The target is the iron-sulfur cluster insertion protein ErpA.

Target sequence: MNVVFTESAANQAKVILAGEGDDKLNVRCFIQGGGCSGFQYGFTLDSIKEDDWIFETNGAKLLIDPMSGVYFKDATIDYVNDPLKGSMFIINNPNAKSTCGCGSSAAF

Starting minibinder sequence: DRKRRWQQRQFDFDVKNFPSREELFNAALKEIERYLKSEGEDSPEILKDIRRQLKEEFERVYKENPDAPKMIRVFLIKDKKGVWRINVQPVN

This is the structural model for those sequences.
Amino acid sequence: MNVVFTESAANQAKVILAGEGDDKLNVRCFIQGGGCSGFQYGFTLDSIKEDDWIFETNGAKLLIDPMSGVYFKDATIDYVNDPLKGSMFIINNPNAKSTCGCGSSAAF
Amino acid sequence: DRKRRWQQRQFDFDVKNFPSREELFNAALKEIERYLKSEGEDSPEILKDIRRQLKEEFERVYKENPDAPKMIRVFLIKDKKGVWRINVQPVN
């Protein structure tokens, strides 16, 4: 299972976590379905759970639950900080080509 | 306002799957509003501001990409103060 957690993303994760004041939190990345658009990607702060996949870069941990992890093969979790385009985490997922129906964002 | 923890969502839309820019915008807005409702954050004030931000971001992206991108990524971000922000990025 190859997931790339870039140095840029790891460094930003440290910034976010430093602002929280809770040393048990890490960044969690996940896929969620259920809308007519299919799957969506999310980031939240969460504690480590028993079956988590953990990816570590520069001392920062990225948590992925096992159900989501199936969909993240060869994905890249990156962070962009651009004055013109904005600042956010970006998930580039080569496995996102499904056509699940309604013609919105659900193409894996 | 009970929990002001950072979070982010990313919604990816293949432009060719929508007959128009307006249909794509409406689909993106629908997904965002559904999410905000599931979080209990769908007050009229929040929804109005989110709709304004999404419209501004779509206008910017298409002005910068007159040939239309192949994919639109919509980012919904809640900062640690509990304020929601929209960002839209093209992918060619």

All structures and outcomes here were predicted by computer, and none was tested experimentally.

With Arg9Lys, in the binder's first strand, the modelled interface improved. The arginine had rested against the target's Phe30 and hydrogen-bonded to its Gln32, Gln40 and Tyr41 backbone. The shorter lysine kept the positive charge and the bond to Gln32, but otherwise touched less, so the contacts did not explain the gain. This mutant became the template, the best design so far and the basis for further replacements.

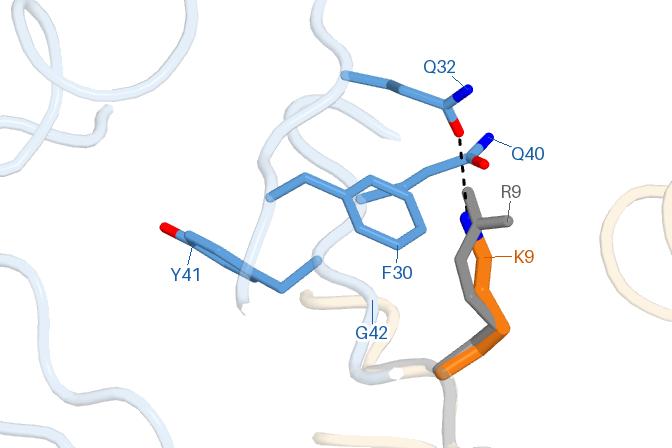
Arg9Lys beside the target's Phe30, Gln32 and Gln40, with the old side chain gray, the new one orange and target residues blue. Here and below, any dashes link polar atoms that lie close in one sampled model; a bond that most other predictions lack is treated as absent in the text.

Glu31Gln, in the binder's first helix, was predicted to be tolerated, with no clear change. Glutamate had hydrogen-bonded to the target's Ser37 and Gln40, and glutamine retained the bond to Gln40. A neutral polar group apparently served about as well as a charged one here. The template kept Glu31.

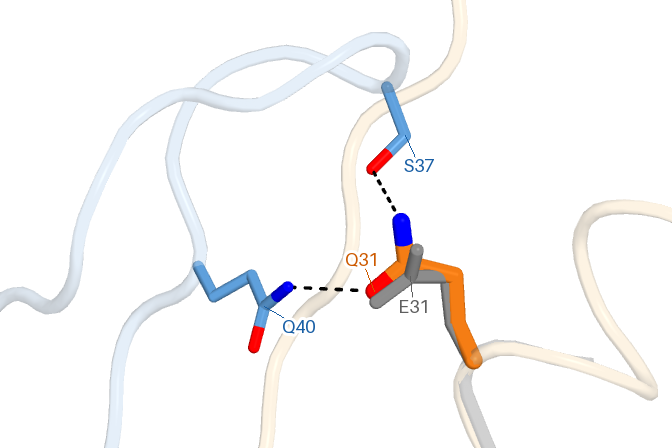
Glu31Gln with the target's Ser37 and Gln40.

The first-strand mutant Gln10Ile/Asp12Val came out ahead in the prediction. Ile10 preserved the backbone pairing with the target's Tyr41 and the side-chain contacts with Tyr41 and Ile91, giving up a hydrogen bond to the Ile91 backbone but reaching Phe43. Asp12 had only grazed the target, whereas Val12 settled against its Phe39 and Tyr41. Both new side chains are hydrophobic and branched at the beta carbon, which suits a strand lying along aromatic rings, though their shares of the gain could not be separated. Both entered the template.

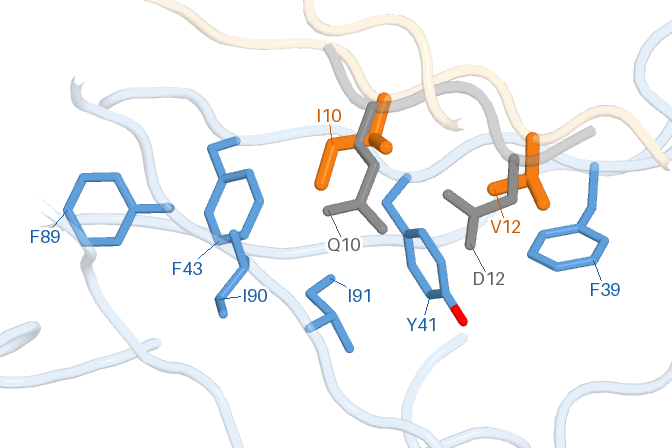
Gln10Ile/Asp12Val among the target's Phe39, Tyr41, Phe43 and Ile91.

Gln8Phe/Phe11Trp/Phe75Leu was predicted to be severely damaging. In the template, Gln8 had paired backbones with the target's Phe43 and hydrogen-bonded to its Phe89 backbone, Phe11 had leaned on the target's Gln40, and second-strand Phe75 had covered its Met88 and Ile90. The mutant could not be placed reliably on the target, so no single replacement could be blamed, and it was dropped.

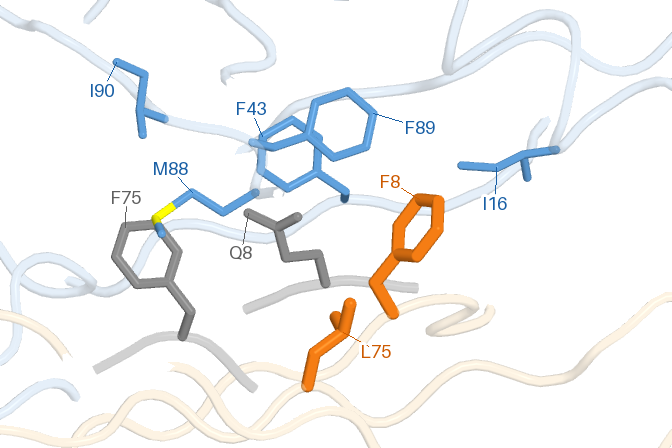
Gln8Phe and Phe75Leu near the target's Phe43, Met88, Phe89 and Ile90.

Under Lys9Tyr/Ile10Gly/Val12Ala, the modelled interface deteriorated sharply, leaving no trustworthy arrangement of the complex. Lys9 had engaged the target's Gln32 and Gln40, while Ile10 and Val12 had lain along its aromatic residues. Glycine and alanine offer little hydrophobic surface, and glycine also loosens a strand, which may have undermined the pairing; the tyrosine's part was unknown. The template stood.

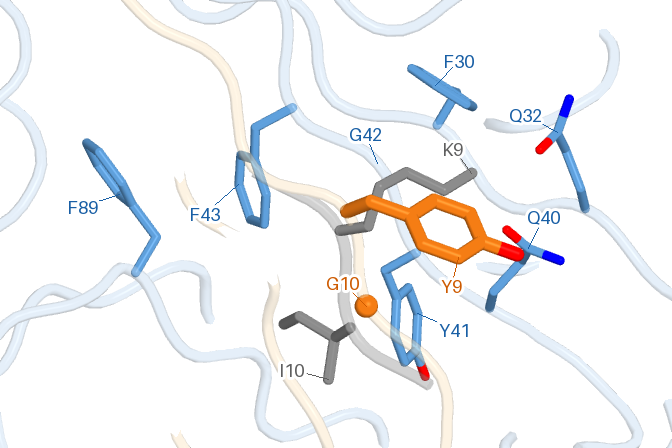
Lys9Tyr and Ile10Gly, overlaid on the template's pose, with the target's Gln32, Gln40, Tyr41 and Phe43.

Reverting position 9 with Lys9Arg left the prediction essentially level. Arginine regained the target's Phe30 and bonded to its Gln40, but lacked the lysine's bond to Gln32. Together with the earlier swap, this suggested that either long, basic side chain could serve, with any preference depending on its surroundings. Lysine stayed in the template.

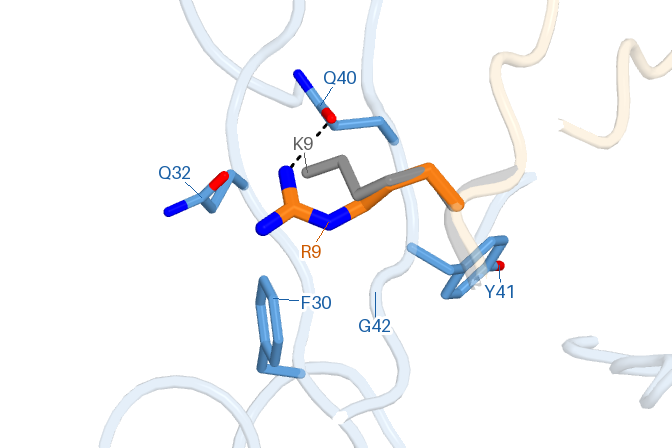
Lys9Arg facing the target's Phe30, Gln32 and Gln40.

Lys9Arg/Arg73Asn/Gln89Leu was predicted to be advantageous. Arg9 now touched the target's Phe30 while bonding to both Gln32 and Gln40. In the second strand, Asn73 gave up the arginine's bond to the target's Ile91 backbone. In the third, Leu89 lost the glutamine's bond to the target's Lys85 backbone, but stayed against that residue and added Met88, a natural partner for a hydrophobic side chain. Since Lys9Arg alone had been neutral, the gain probably involved the other replacements or the combination. All three were carried forward.

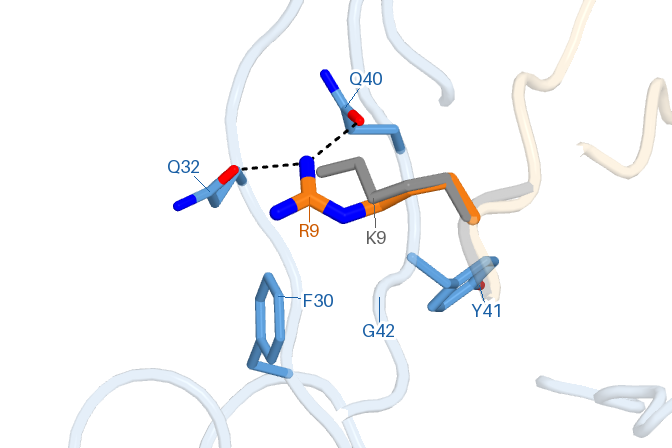
Lys9Arg, from the triple mutant, with the target's Phe30, Gln32 and Gln40.

Ile10Gln came out behind in the prediction. Glutamine maintained the backbone pairing and side-chain contact with the target's Tyr41, but in this template it lost the target's Ile91. As a lone replacement, it showed that position 10 mattered in its own right, probably because isoleucine fitted the nonpolar space between those residues better than an amide did. Ile10 was retained.

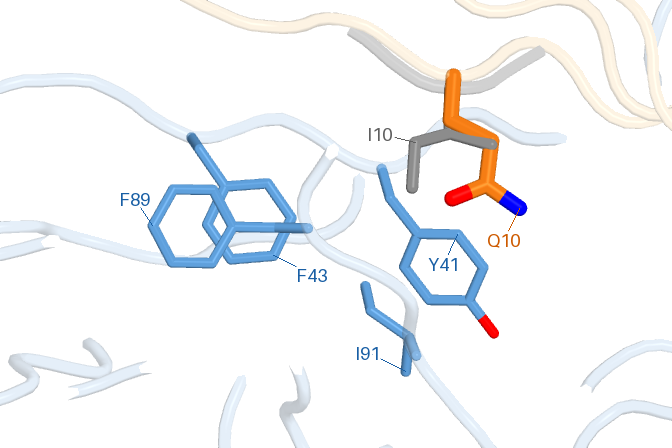
Ile10Gln next to the target's Tyr41, Phe43 and Ile91.

With Glu31Leu/Met71Tyr, the modelled interface deteriorated badly and the binder sat differently on the target. By now the template's Glu31 was hydrogen-bonding to the backbone of the target's Gly35, Cys36 and Ser37 loop. Leucine cannot make such side-chain bonds, and it lost touch with the target. Second-strand Met71 had had no lasting partner, whereas Tyr71 met the target's Leu45. Either losing a polar anchor or gaining a competing contact could have moved the binder. Neither replacement was kept.

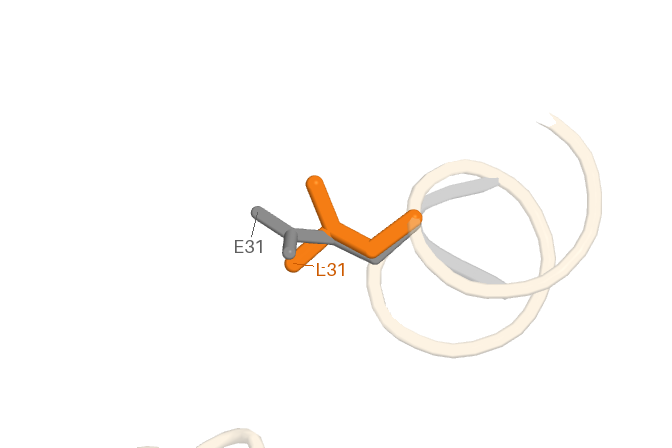
Glu31Leu, with the template overlaid on the mutant's pose and no target residue near enough to draw.

The prediction put Ile10Gln/Phe11Trp/Arg60Glu behind the template. Gln10 again missed the target's Ile91, and Trp11 rested on the target's Gln40 as phenylalanine had, finding no new partner for its larger ring. In the second helix, Glu60 lost the arginine's contact with the target's Lys85, despite having the complementary charge. Ile10Gln had been harmful alone, so the other replacements could not be judged. The mutant was set aside.

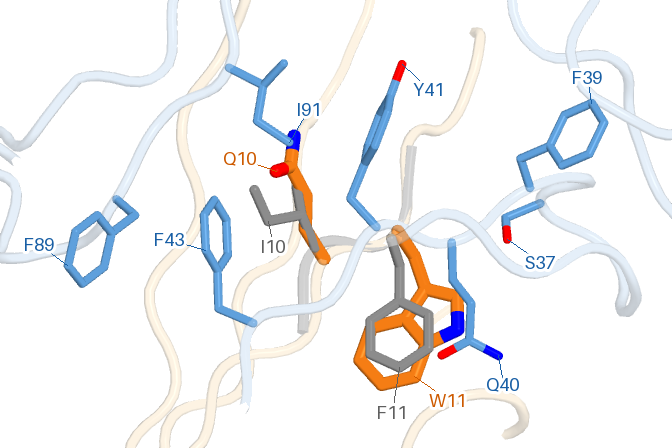
Ile10Gln and Phe11Trp with the target's Gln40, Tyr41 and Ile91.

Phe13Thr/Ile77Ser was predicted to be damaging. First-strand Phe13 had lain against the target's Cys36 and Ser37, and threonine exchanged this for a bond to the Ser37 backbone. Second-strand Ile77 had only brushed the target's Ser87 and Met88, and serine made no lasting contact. The binder's Val12 gained backbone pairing with the target's Phe39, but its Arg5, Arg60 and Arg85 all lost contacts. The new hydrogen bonds seemingly did not repay these losses and the reduced hydrophobic bulk, and the template was unchanged.

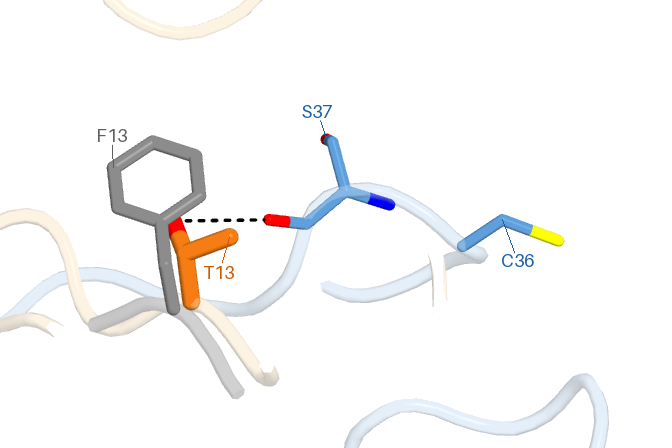
Phe13Thr at the target's Cys36 and Ser37.

The modelled interface deteriorated with Trp6Phe/Ala27Ser/Phe75Leu. Trp6, in the loop before the first strand, had spanned the target's Ile16, Phe43, Leu45 and Phe89; the smaller phenylalanine reached only Ile16 and Phe89. Leu75 held the target's Met88 but lost Ile90, while Ser27 in the first helix touched the target's Cys36 just as alanine had. Poorer coverage of the hydrophobic patches was the likeliest cause, and the mutant was discarded.

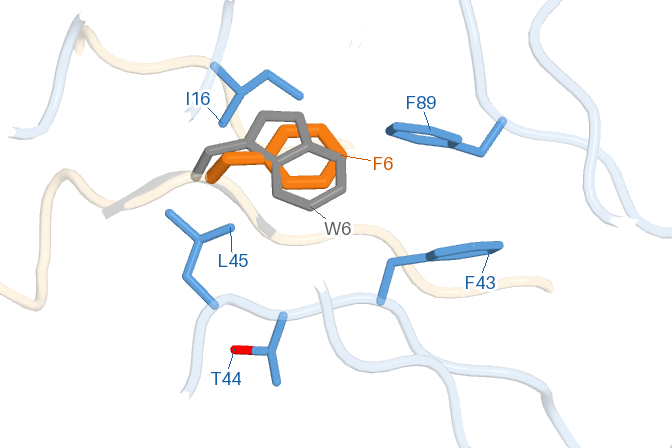
Trp6Phe among the target's Ile16, Phe43, Leu45 and Phe89.

Asn17Tyr/Phe18Thr, in the loop after the first strand, came out far behind in the prediction, and the binder shifted. Asn17 had nestled against the target's Gly101 and Gly103, whereas tyrosine touched and hydrogen-bonded to its Gly19. Phe18 had only skimmed the target's Cys36, and threonine had no consistent partner. The bulky tyrosine may have fitted poorly, or the loop may have needed the phenylalanine for support. The template kept both original residues.

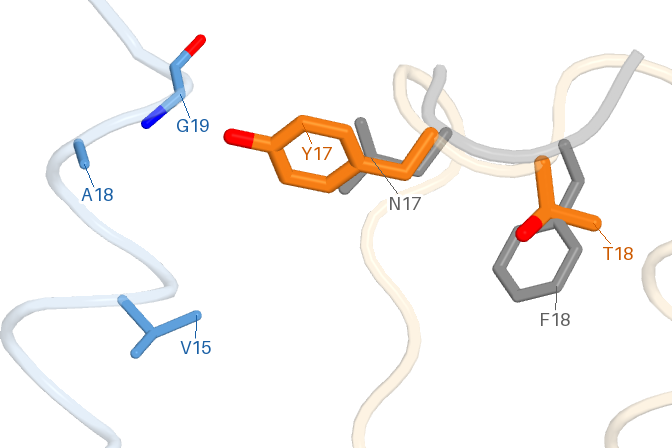
Asn17Tyr/Phe18Thr, with the template overlaid on the mutant's pose, near the target's Val15, Ala18 and Gly19.

Ile10Met/Phe75Ile/Ile77Val proved damaging in the prediction. Met10 stayed paired with the target's Tyr41 but lost Ile91, Ile75 kept the target's Met88 but lost Ile90, and Val77 lacked even the isoleucine's marginal contact. Every new side chain was hydrophobic, which suggested that shape and reach mattered as well as nonpolar character. None was adopted.

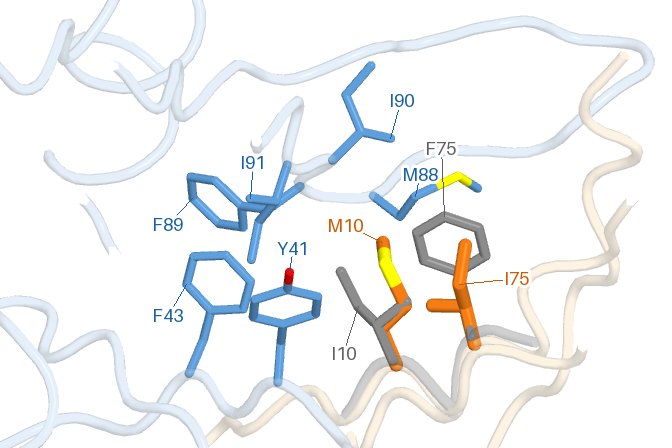
Ile10Met and Phe75Ile with the target's Tyr41, Met88, Ile90 and Ile91.

Val12Ile/Phe13Ile was predicted to be tolerated, finishing about even with the template. Ile12 lay against the target's Phe39 and Tyr41 as valine had, while Ile13 lost the phenylalanine's contact with the target's Cys36 and Ser37. That contact therefore looked dispensable, unless the larger residue at position 12 compensated for it. Val12 and Phe13 remained.

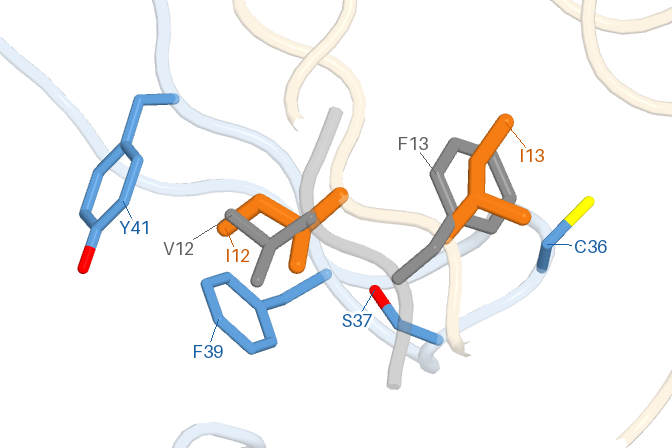
Val12Ile/Phe13Ile along the target's Cys36, Ser37, Phe39 and Tyr41.

Gln8Phe/Asn87Trp made the modelled interface deteriorate steeply, with the binder docked in another way. Phe8 abandoned the glutamine's partners on the target, Phe43 and Phe89, pairing backbones with Ile91 and touching Tyr41 and Ala106 instead. Third-strand Asn87 had bonded to the target's Lys85 backbone and touched its Met88, but tryptophan ended up at the target's Ser104. Replacing polar residues that bonded to the target's backbone with large rings plausibly cost the original alignment. The mutant was not kept.

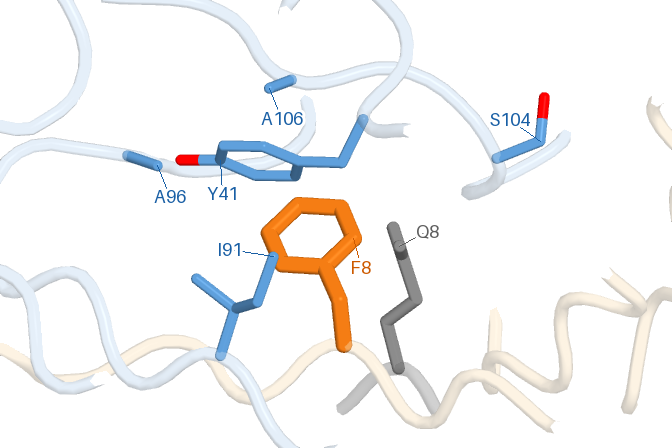
Gln8Phe, with the template overlaid on the mutant's pose, near the target's Tyr41, Ile91 and Ala106.

Gln8Met came out far behind in the prediction and also rearranged the complex. Like Phe8, Met8 paired with the target's Ile91 rather than Phe43, and it touched the target's Tyr41 and Ser104. Methionine is close to glutamine in size but lacks its amide, so the bond to the target's Phe89 backbone probably helped to fix the strand's alignment. That would also fit both mutants containing Gln8Phe. Gln8 stayed.

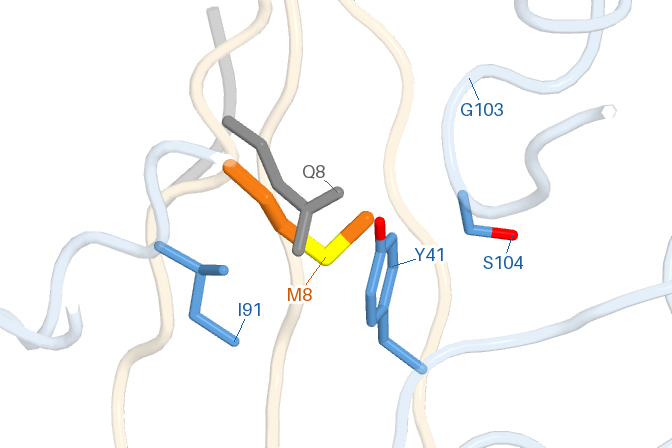
Gln8Met, with the template overlaid on the mutant's pose, near the target's Tyr41, Ile91 and Ser104.

The best design overall was the template produced by Lys9Arg/Arg73Asn/Gln89Leu. It came out far ahead of the start in the prediction, with a confidently modelled interface. Position 9 had returned to arginine, so its net changes were Gln10Ile/Asp12Val/Arg73Asn/Gln89Leu.

Final sequence: DRKRRWQQRIFVFDVKNFPSREELFNAALKEIERYLKSEGEDSPEILKDIRRQLKEEFERVYKENPDAPKMINVFLIKDKKGVWRINVLPVN

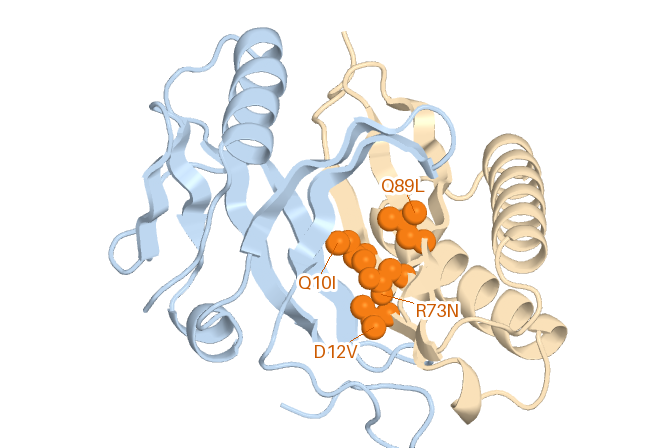
The whole final complex, with the target pale blue, the binder pale orange and side chains that differ from the start as orange spheres.

For this target, the predictions favored a binder strand paired through positions 8 and 10 with the backbone of the target's Phe43 and Tyr41. Single replacements gave the firmest preferences: glutamine at position 8, bonding to the target's Phe89 backbone, and isoleucine at 10, between its Tyr41 and Ile91. Position 9 accepted arginine or lysine facing the target's Gln32 and Gln40, and position 31 accepted glutamate or glutamine near its Ser37.

Combined replacements pointed, less certainly, to valine or isoleucine at 12 against the target's Phe39 and Tyr41, tryptophan at 6 across its Ile16, Phe43, Leu45 and Phe89, phenylalanine at 75 over its Met88 and Ile90, and leucine at 89 beside its Lys85 and Met88. The predictions argued against shrinking these hydrophobic side chains and against a nonpolar residue at position 8. They also suggested caution in putting bulky or nonpolar groups at 17, 31 and 87, where polar side chains met the target's backbone.